# Mutating an antibody Fv against an acyl carrier protein

The target was the actinorhodin polyketide synthase acyl carrier protein from Catellatospora: MSTMSEFTIEDVRRVLRDVAGASSVDLDGDISQTSFADLGYDSLALLETTARLQRDLSIKLPDDAVLAIRTPAQLIDLVGTARSVRS

The starting binder was an antibody Fv: VH: EVQLVQSGAELKKPGESLKISCKASGYTFEFVWMVWVRQMPGEGLEWMGSIYVVLSVTRYSLSFEGRVTFSVDKSTTTAYLQWSSLKVSDSAIYYCARDEDYLRLYSKLDPWGQGTLVTVSS VL: DIVMTQSPSSLSASVGDRVTITCRASQSISNKLNWYQQKPGKAPKVLIYAASNRQSGIPSRFSGSGSGSHFTLTISSLQPEDFATYYCQEYYSKDSLTFGQGTKVEIK

Backbone model:
Amino acid sequence: MSTMSEFTIEDVRRVLRDVAGASSVDLDGDISQTSFADLGYDSLALLETTARLQRDLSIKLPDDAVLAIRTPAQLIDLVGTARSVRS
Amino acid sequence: EVQLVQSGAELKKPGESLKISCKASGYTFEFVWMVWVRQMPGEGLEWMGSIYVVLSVTRYSLSFEGRVTFSVDKSTTTAYLQWSSLKVSDSAIYYCARDEDYLRLYSKLDPWGQGTLVTVSS
Amino acid sequence: DIVMTQSPSSLSASVGDRVTITCRASQSISNKLNWYQQKPGKAPKVLIYAASNRQSGIPSRFSGSGSGSHFTLTISSLQPEDFATYYCQEYYSKDSLTFGQGTKVEIK
Repeated sequence: MSTMSEFTIEDVRRVLRDVAGASSVDLDGDISQTSFADLGYDSLALLETTARLQRDLSIKLPDDAVLAIRTPAQLIDLVGTARSVRS
Repeated sequence: EVQLVQSGAELKKPGESLKISCKASGYTFEFVWMVWVRQMPGEGLEWMGSIYVVLSVTRYSLSFEGRVTFSVDKSTTTAYLQWSSLKVSDSAIYYCARDEDYLRLYSKLDPWGQGTLVTVSS
Repeated sequence: DIVMTQSPSSLSASVGDRVTITCRASQSISNKLNWYQQKPGKAPKVLIYAASNRQSGIPSRFSGSGSGSHFTLTISSLQPEDFATYYCQEYYSKDSLTFGQGTKVEIK
């Protein structure tokens, strides 16, 4: 595992499995554009997920952005962009 | 309907400043990259750079870094392209475009603004 | 930096012809390539994204193929309204975008 690698869809799958446990939706498919609600994850699970990511990756995300996230693609882009501005 | 509407044509002199706008409507403005593209007369398309709206994170092509500034105003859903001192060589058409999935899986520039013609002459 | 080279720079063809435009990347870019059409005096519009996915509303005569460093746009039966300049564009690098220099298609 590259600890300095990009934040990817596989990272999203891993965190979702850890936070919400079992889901009736297949996370191994192309889920990038599927809403978290349709994946069975509510807003509290997303708040926990993003709080964990901010700690683990040492990044800060604006609260309004965190509350507006709807899809894995948005989360990947948000996290990846927030990381890219560090020196 | 999703639209990007750019400000009108500009006729300027060398050394003057300029700020042109790209107003977005019909979609969420936060989780997109707004992309600026230059087209010189009779030439192809040239990426100038991009700005991620929700974070105001900018990326400039090497050709434009230090020569232009991108900004956004979320309250008016408007992106801006700005020069502090225009040159004759800045005469071109400038497009804005939206990218919701920037540099990830299905990045594409859609829609495009109609373009802003900038003419800089002595 | 990634260099995108299109060929040919221009071509003339008759209505009904099959037209193929190629785009080469200076390195592998996976499938991270788009095609755009620009008519004179108009903004570009996306035709094909991620090498082979046709944008909604684009006629089925347009198709894209390729991966790695060699890509093609094909117009299976050229129509009068296909007179335009076509651009490829890569999005492989997370720090930049690059357009090809364009291919002008003229109808005989």

Binder residues carry H: for the heavy chain or L: for the light chain, and target residues have no prefix. Numbering runs sequentially along each chain rather than following an antibody scheme. All structures and binding effects came from evaluating computer-modelled interfaces, and none was measured.

The site was a mostly helical surface, with hydrophobic residues such as Ala65, Ile69 and Leu78 lying alongside the acidic Asp64 and Asp77. The starting Fv covered much of it with CDR-H1 and CDR-H2. CDR-H3 reached Gln33 and Ile76, while the framework residue H:Lys74 formed a salt bridge with Asp64.

## H:F29N, H:Y52F and H:L103R

Of the three residues changed, only H:Tyr52 in CDR-H2 had steady target contacts, resting against Asp77, Leu78 and Thr81. H:Phe29 sat in CDR-H1 and H:Leu103 in CDR-H3. The mutant's predicted binding was weaker than that of the starting design. No reliable pose emerged, so contacts could not explain the loss, and no single mutation could be blamed.

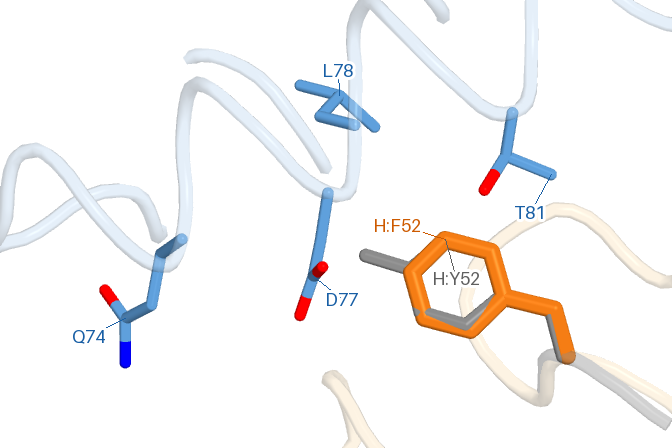
H:Y52F beside Asp77, Leu78 and Thr81, with the old side chain gray, the new one orange and target residues blue. Throughout, dashed lines are the polar contacts of just the one model drawn; the discussion ignores those that don't recur across predictions.

## H:L55R

H:Leu55 in CDR-H2 nestled among Pro62, Leu78, Thr81 and Ala82. With the starting design as the baseline, arginine here lowered the predicted affinity. The mutant could not be placed with confidence, but a long, charged side chain was probably a poor match for this largely nonpolar patch.

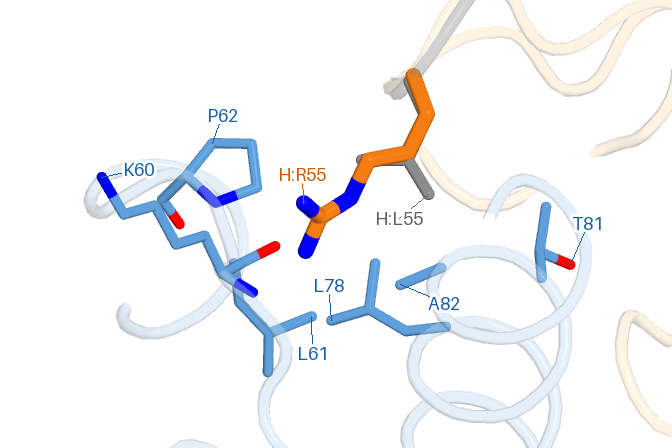
H:L55R overlaid on the earlier pose, near Pro62, Leu78, Thr81 and Ala82.

## H:F31P

H:Phe31 in CDR-H1 lay across Ala65, Ala68, Ile69, Gln74 and Leu78. With proline in its place, the Fv was expected to bind worse than the starting design. Its pose was uncertain. Proline has little reach and restricts the backbone, so it may have both given up packing and distorted the loop.

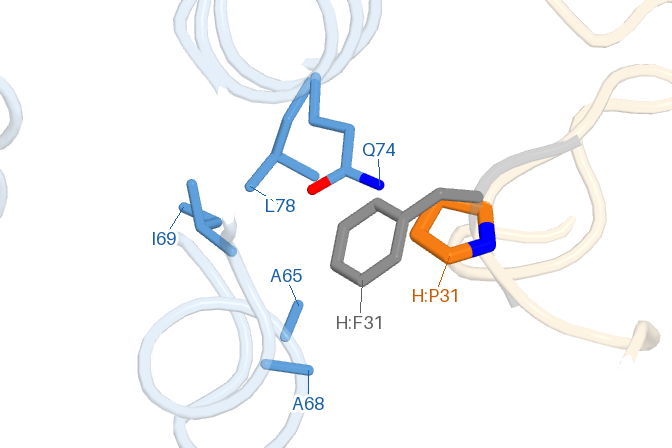
H:F31P overlaid on the earlier pose, near Ala65, Ala68, Ile69, Gln74 and Leu78.

## H:F31S, H:L55Y and H:R59K

This mutant changed H:Phe31 and H:Leu55, whose contact patches shared Leu78, along with H:Arg59 in CDR-H2, which only grazed Ser84. As modelled, it gripped the target less well than the starting design, and no dependable pose was found. A small polar serine could have lost hydrophobic contact and a tyrosine could have crowded the leucine's niche, but the three effects were not separable.

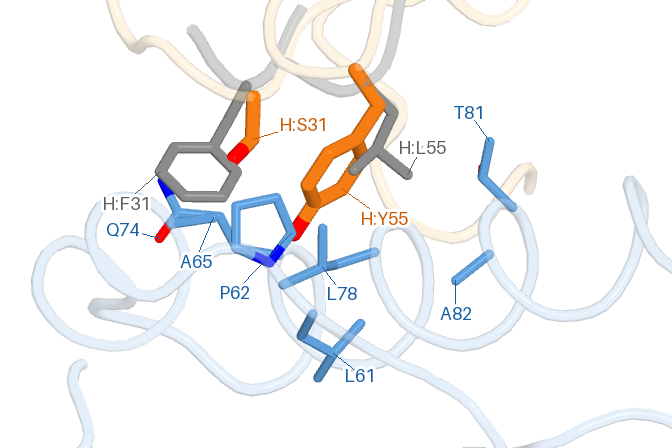
H:L55Y and H:F31S overlaid on the earlier pose, near Pro62, Ala65, Gln74 and Leu78.

## H:E30M, H:Y52F and H:D101N

H:Glu30 in CDR-H1 had no stable partner, H:Tyr52 lay on Asp77, Leu78 and Thr81, and H:Asp101 in CDR-H3 hydrogen-bonded to Gln33. This mutant's computed binding was stronger than that of the starting design, and it became the best design so far, with all three mutations carried forward.

H:Met30 now leaned on Asp64, and H:Phe52 kept the tyrosine's contacts. H:Asn101 gave up the hydrogen bond and just brushed Asp77. Removing two negative charges near the target's aspartates may have eased repulsion, although none of these mutations was tested alone.

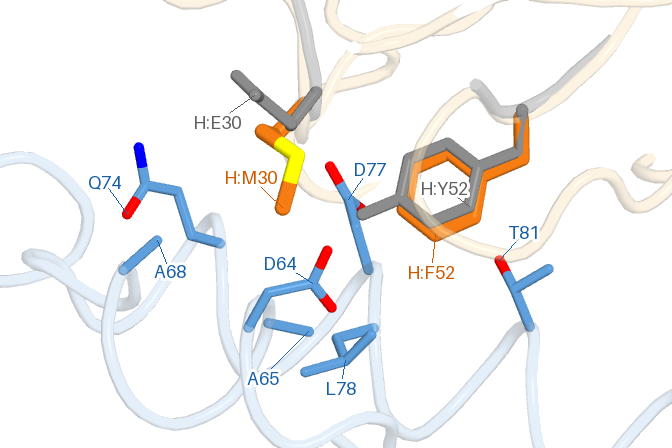
H:Y52F and H:E30M with Asp64, Asp77, Leu78 and Thr81.

## H:L55Y, H:Y102Q and H:L103H

In the best design so far, H:Leu55 still occupied its niche by Pro62 and Leu78. In CDR-H3, H:Tyr102 touched Gln33 and Ala73, and H:Leu103 touched Ile76. Against that baseline, replacing all three sharply lowered the predicted affinity and left the pose unresolved. Disturbing packing in two loops at once was a plausible cause.

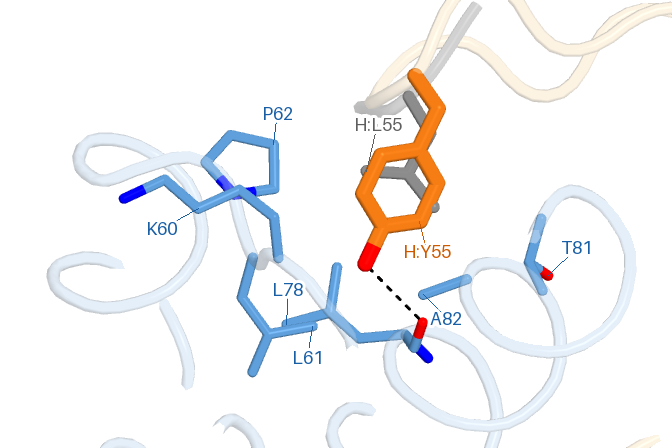
H:L55Y among Pro62, Leu78, Thr81 and Ala82.

## H:L103K

Here only H:Leu103, the CDR-H3 residue resting on Ile76, was changed. With lysine in place, the Fv was predicted to bind worse than the best design so far. The lysine made no lasting target contact, and H:Tyr102 came away from Ala73. H:Arg104 gained a salt bridge with Asp77, which apparently did not repay the lost nonpolar packing.

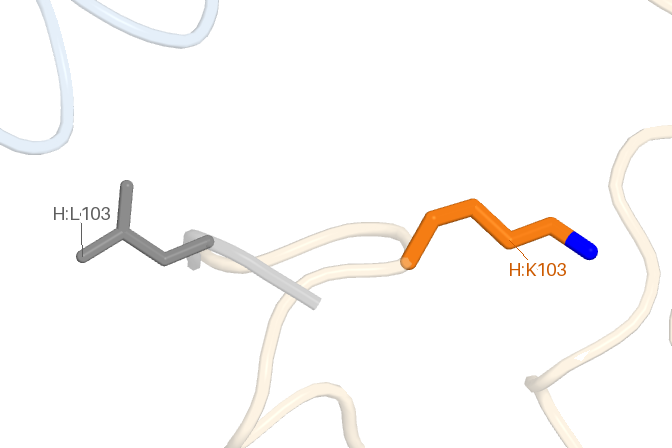
H:L103K with the earlier binder overlaid on the new pose and no target residue near enough to draw.

## H:L55E

Glutamate replaced H:Leu55, the contact for Pro62, Leu78, Thr81 and Ala82. The modelled grip was far worse than that of the best design so far. There was no trustworthy pose to inspect, but stripping water from a carboxylate is costly, and this patch probably offered little in return.

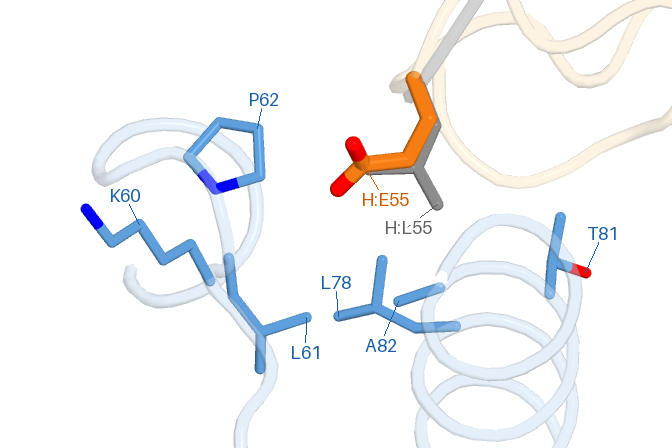
H:L55E overlaid on the earlier pose, near Pro62, Leu78, Thr81 and Ala82.

## H:V54L

H:Val54 in CDR-H2 sat against Ala65. The leucine mutant's predicted binding was far weaker than that of the best design so far, and its placement was uncertain. Both residues are hydrophobic, so shape was the likelier problem: the longer leucine may not have fitted where the loop approached the helix.

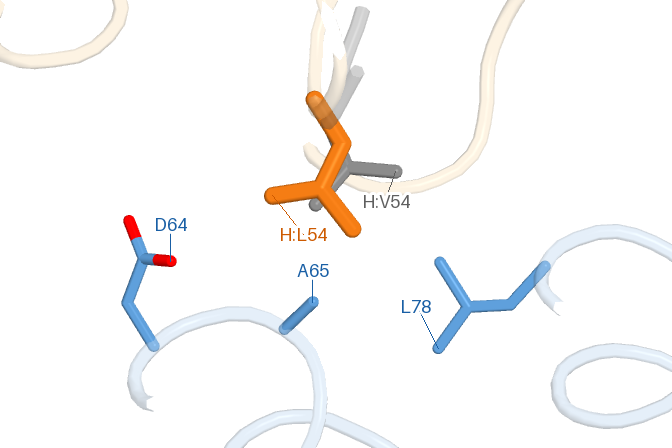
H:V54L beside Asp64, Ala65 and Leu78.

## H:L55T

This mutation put a smaller, uncharged residue where H:Leu55 met Pro62, Leu78, Thr81 and Ala82. Relative to the best design so far, it greatly reduced the computed affinity. No pose could be assigned reliably. Threonine is shorter than leucine and carries a hydroxyl, so it probably filled the nonpolar niche poorly.

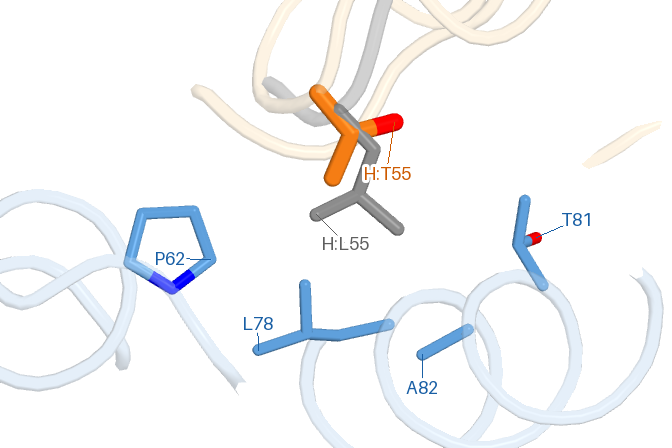
H:L55T overlaid on the earlier pose, near Pro62, Leu78, Thr81 and Ala82.

## H:F31W

Tryptophan enlarged the aromatic side chain with which H:Phe31 covered Ala65, Ala68, Ile69, Gln74 and Leu78. With it in place, the Fv was expected to bind much worse than the best design so far. The modelling gave no convincing pose, though the indole may simply have been too bulky for the space.

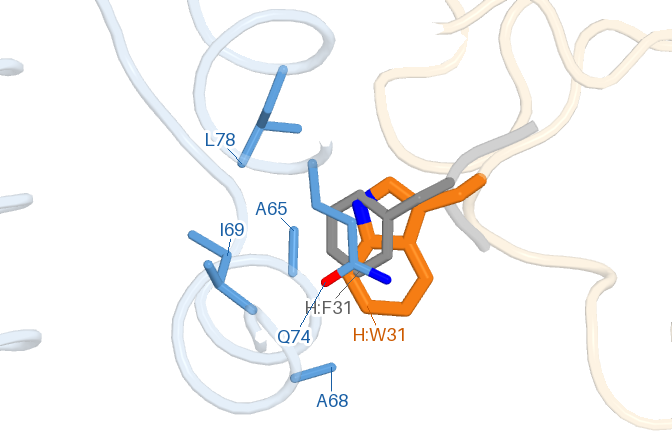
H:F31W with Ala65, Ala68, Ile69, Gln74 and Leu78.

## H:F31Q, H:F52Y and H:E100K

This mutant made H:Phe31 polar and restored the hydroxyl on H:Phe52, altering two rings that touched Leu78. It also reversed the charge of H:Glu100 in CDR-H3, which had no regular target contact. Its predicted grip was far worse than that of the best design so far, with no clear pose. An amide on the hydrophobic patch was one possible cause, but the other two mutations could have contributed.

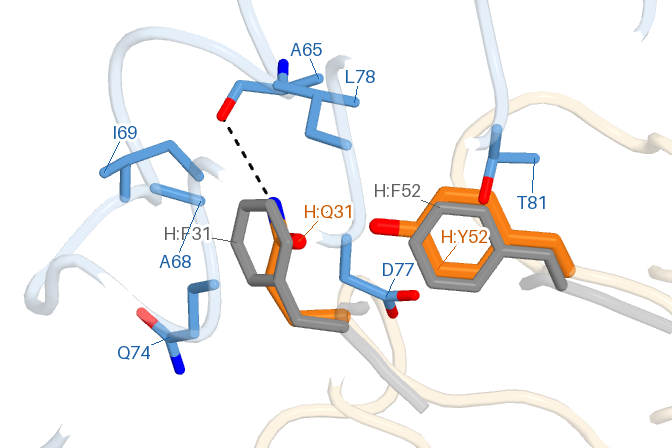
H:F31Q and H:F52Y with Ala68, Ile69, Asp77, Leu78 and Thr81.

## H:F31I

A branched aliphatic side chain replaced the ring of H:Phe31, which spanned Ala65, Ala68, Ile69, Gln74 and Leu78. Predicted binding was stronger than that of the best design so far, and H:F31I was carried forward.

H:Ile31 touched only Ala68 and Gln74, so the contacts alone did not explain the gain. Isoleucine may have fitted more comfortably than either aromatic residue, while keeping the hydrophobicity that serine and glutamine lack and avoiding proline's backbone constraint.

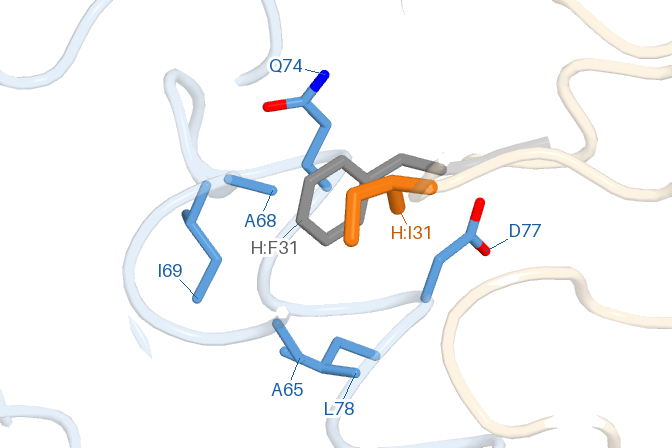
H:F31I with Ala65, Ala68, Ile69, Gln74 and Leu78.

## H:F29N

H:Phe29 in CDR-H1 still had no persistent contact with the target. With the best design so far as the baseline, asparagine raised the predicted affinity, and the mutation was kept. H:Asn29 hydrogen-bonded to the backbone of Ala68, and H:Ile31 now reached Ile69, suggesting a better seated loop.

The same mutation had been part of the first mutant, which fared worse. That cast suspicion on its companion H:L103R, especially given the result for lysine there, although the backgrounds differed.

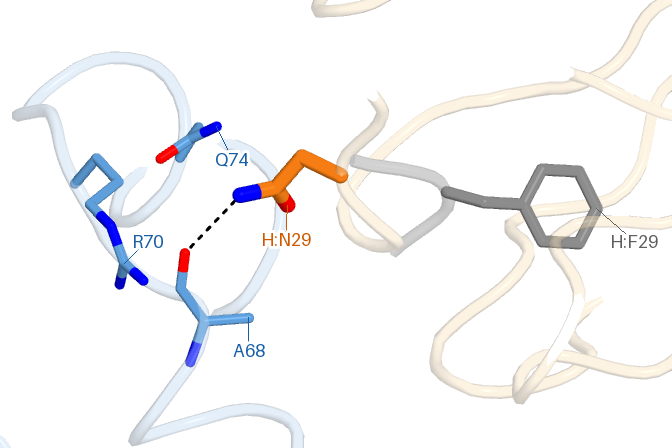
H:F29N near Ala68, Arg70 and Gln74, with the earlier binder overlaid on the new pose.

## H:L105M

H:Leu105 in CDR-H3 rested on Ala73 and Ile76. With methionine in place, the Fv was expected to bind about as well as the best design so far, and the leucine stayed. H:Met105 held on to Ile76 and exchanged Ala73 for Ser32, apparently an even trade between side chains of similar size.

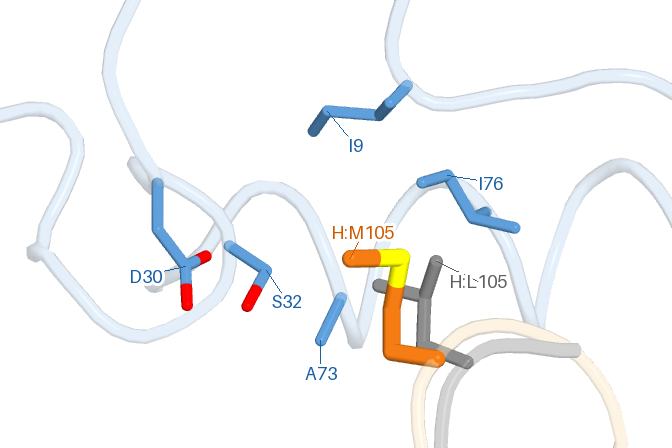
H:L105M with Ser32, Ala73 and Ile76.

## The design with H:F29N, H:E30M, H:F31I, H:Y52F and H:D101N

The best design overall carried these five mutations: VH: EVQLVQSGAELKKPGESLKISCKASGYTNMIVWMVWVRQMPGEGLEWMGSIFVVLSVTRYSLSFEGRVTFSVDKSTTTAYLQWSSLKVSDSAIYYCARDENYLRLYSKLDPWGQGTLVTVSS VL: DIVMTQSPSSLSASVGDRVTITCRASQSISNKLNWYQQKPGKAPKVLIYAASNRQSGIPSRFSGSGSGSHFTLTISSLQPEDFATYYCQEYYSKDSLTFGQGTKVEIK

It was predicted to bind far better than the starting design, with moderate confidence in the modelled interface. Several unchanged residues also had new interactions. H:Arg59 hydrogen-bonded to Ser84 and H:Tyr106 to Gln33, while H:Arg104 and L:Lys94 both formed salt bridges with Glu6. H:Tyr102 and H:Leu103 were no longer among the steady contacts.

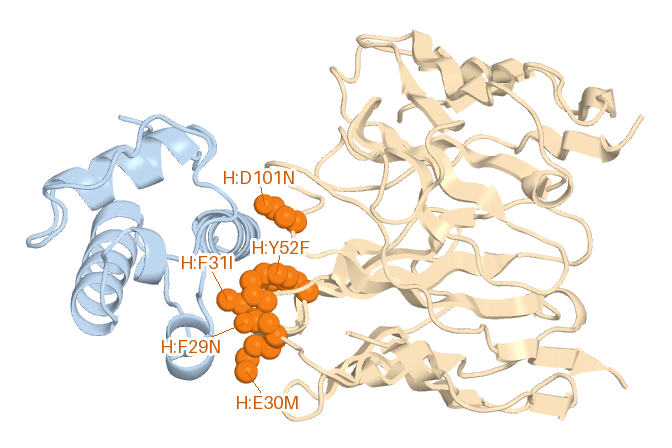
The whole final complex, with the target pale blue, the binder pale orange and side chains that differ from the start as orange spheres.

## What this target wants from a binder

The predictions favored closely fitted hydrophobic side chains in CDR-H1 and CDR-H2. These were H:Ile31 against Ala68, Ile69 and Gln74, the compact H:Val54 against Ala65, and H:Leu55 among Pro62, Leu78, Thr81 and Ala82. Beside them, the polar H:Asn29 was preferred to phenylalanine and bonded to the target's backbone. H:Met30, H:Phe52 and H:Asn101 were favored as a group, consistent with neutral residues suiting the surroundings of Asp64 and Asp77.

In CDR-H3, the models favored nonpolar contact with Ile76, where H:Leu105 and H:Met105 served about equally. H:Trp33, H:Val57 and the salt bridges to Asp64 and Glu6 also belonged to the interface, but were never tested by mutation.

The predictions argued against charge or threonine in place of H:Leu55, proline or tryptophan at H:31, leucine at H:54 and lysine at H:103. Tyrosine at H:55 and polar residues at H:31 also looked unfavorable, though they were tried only in combination with other mutations.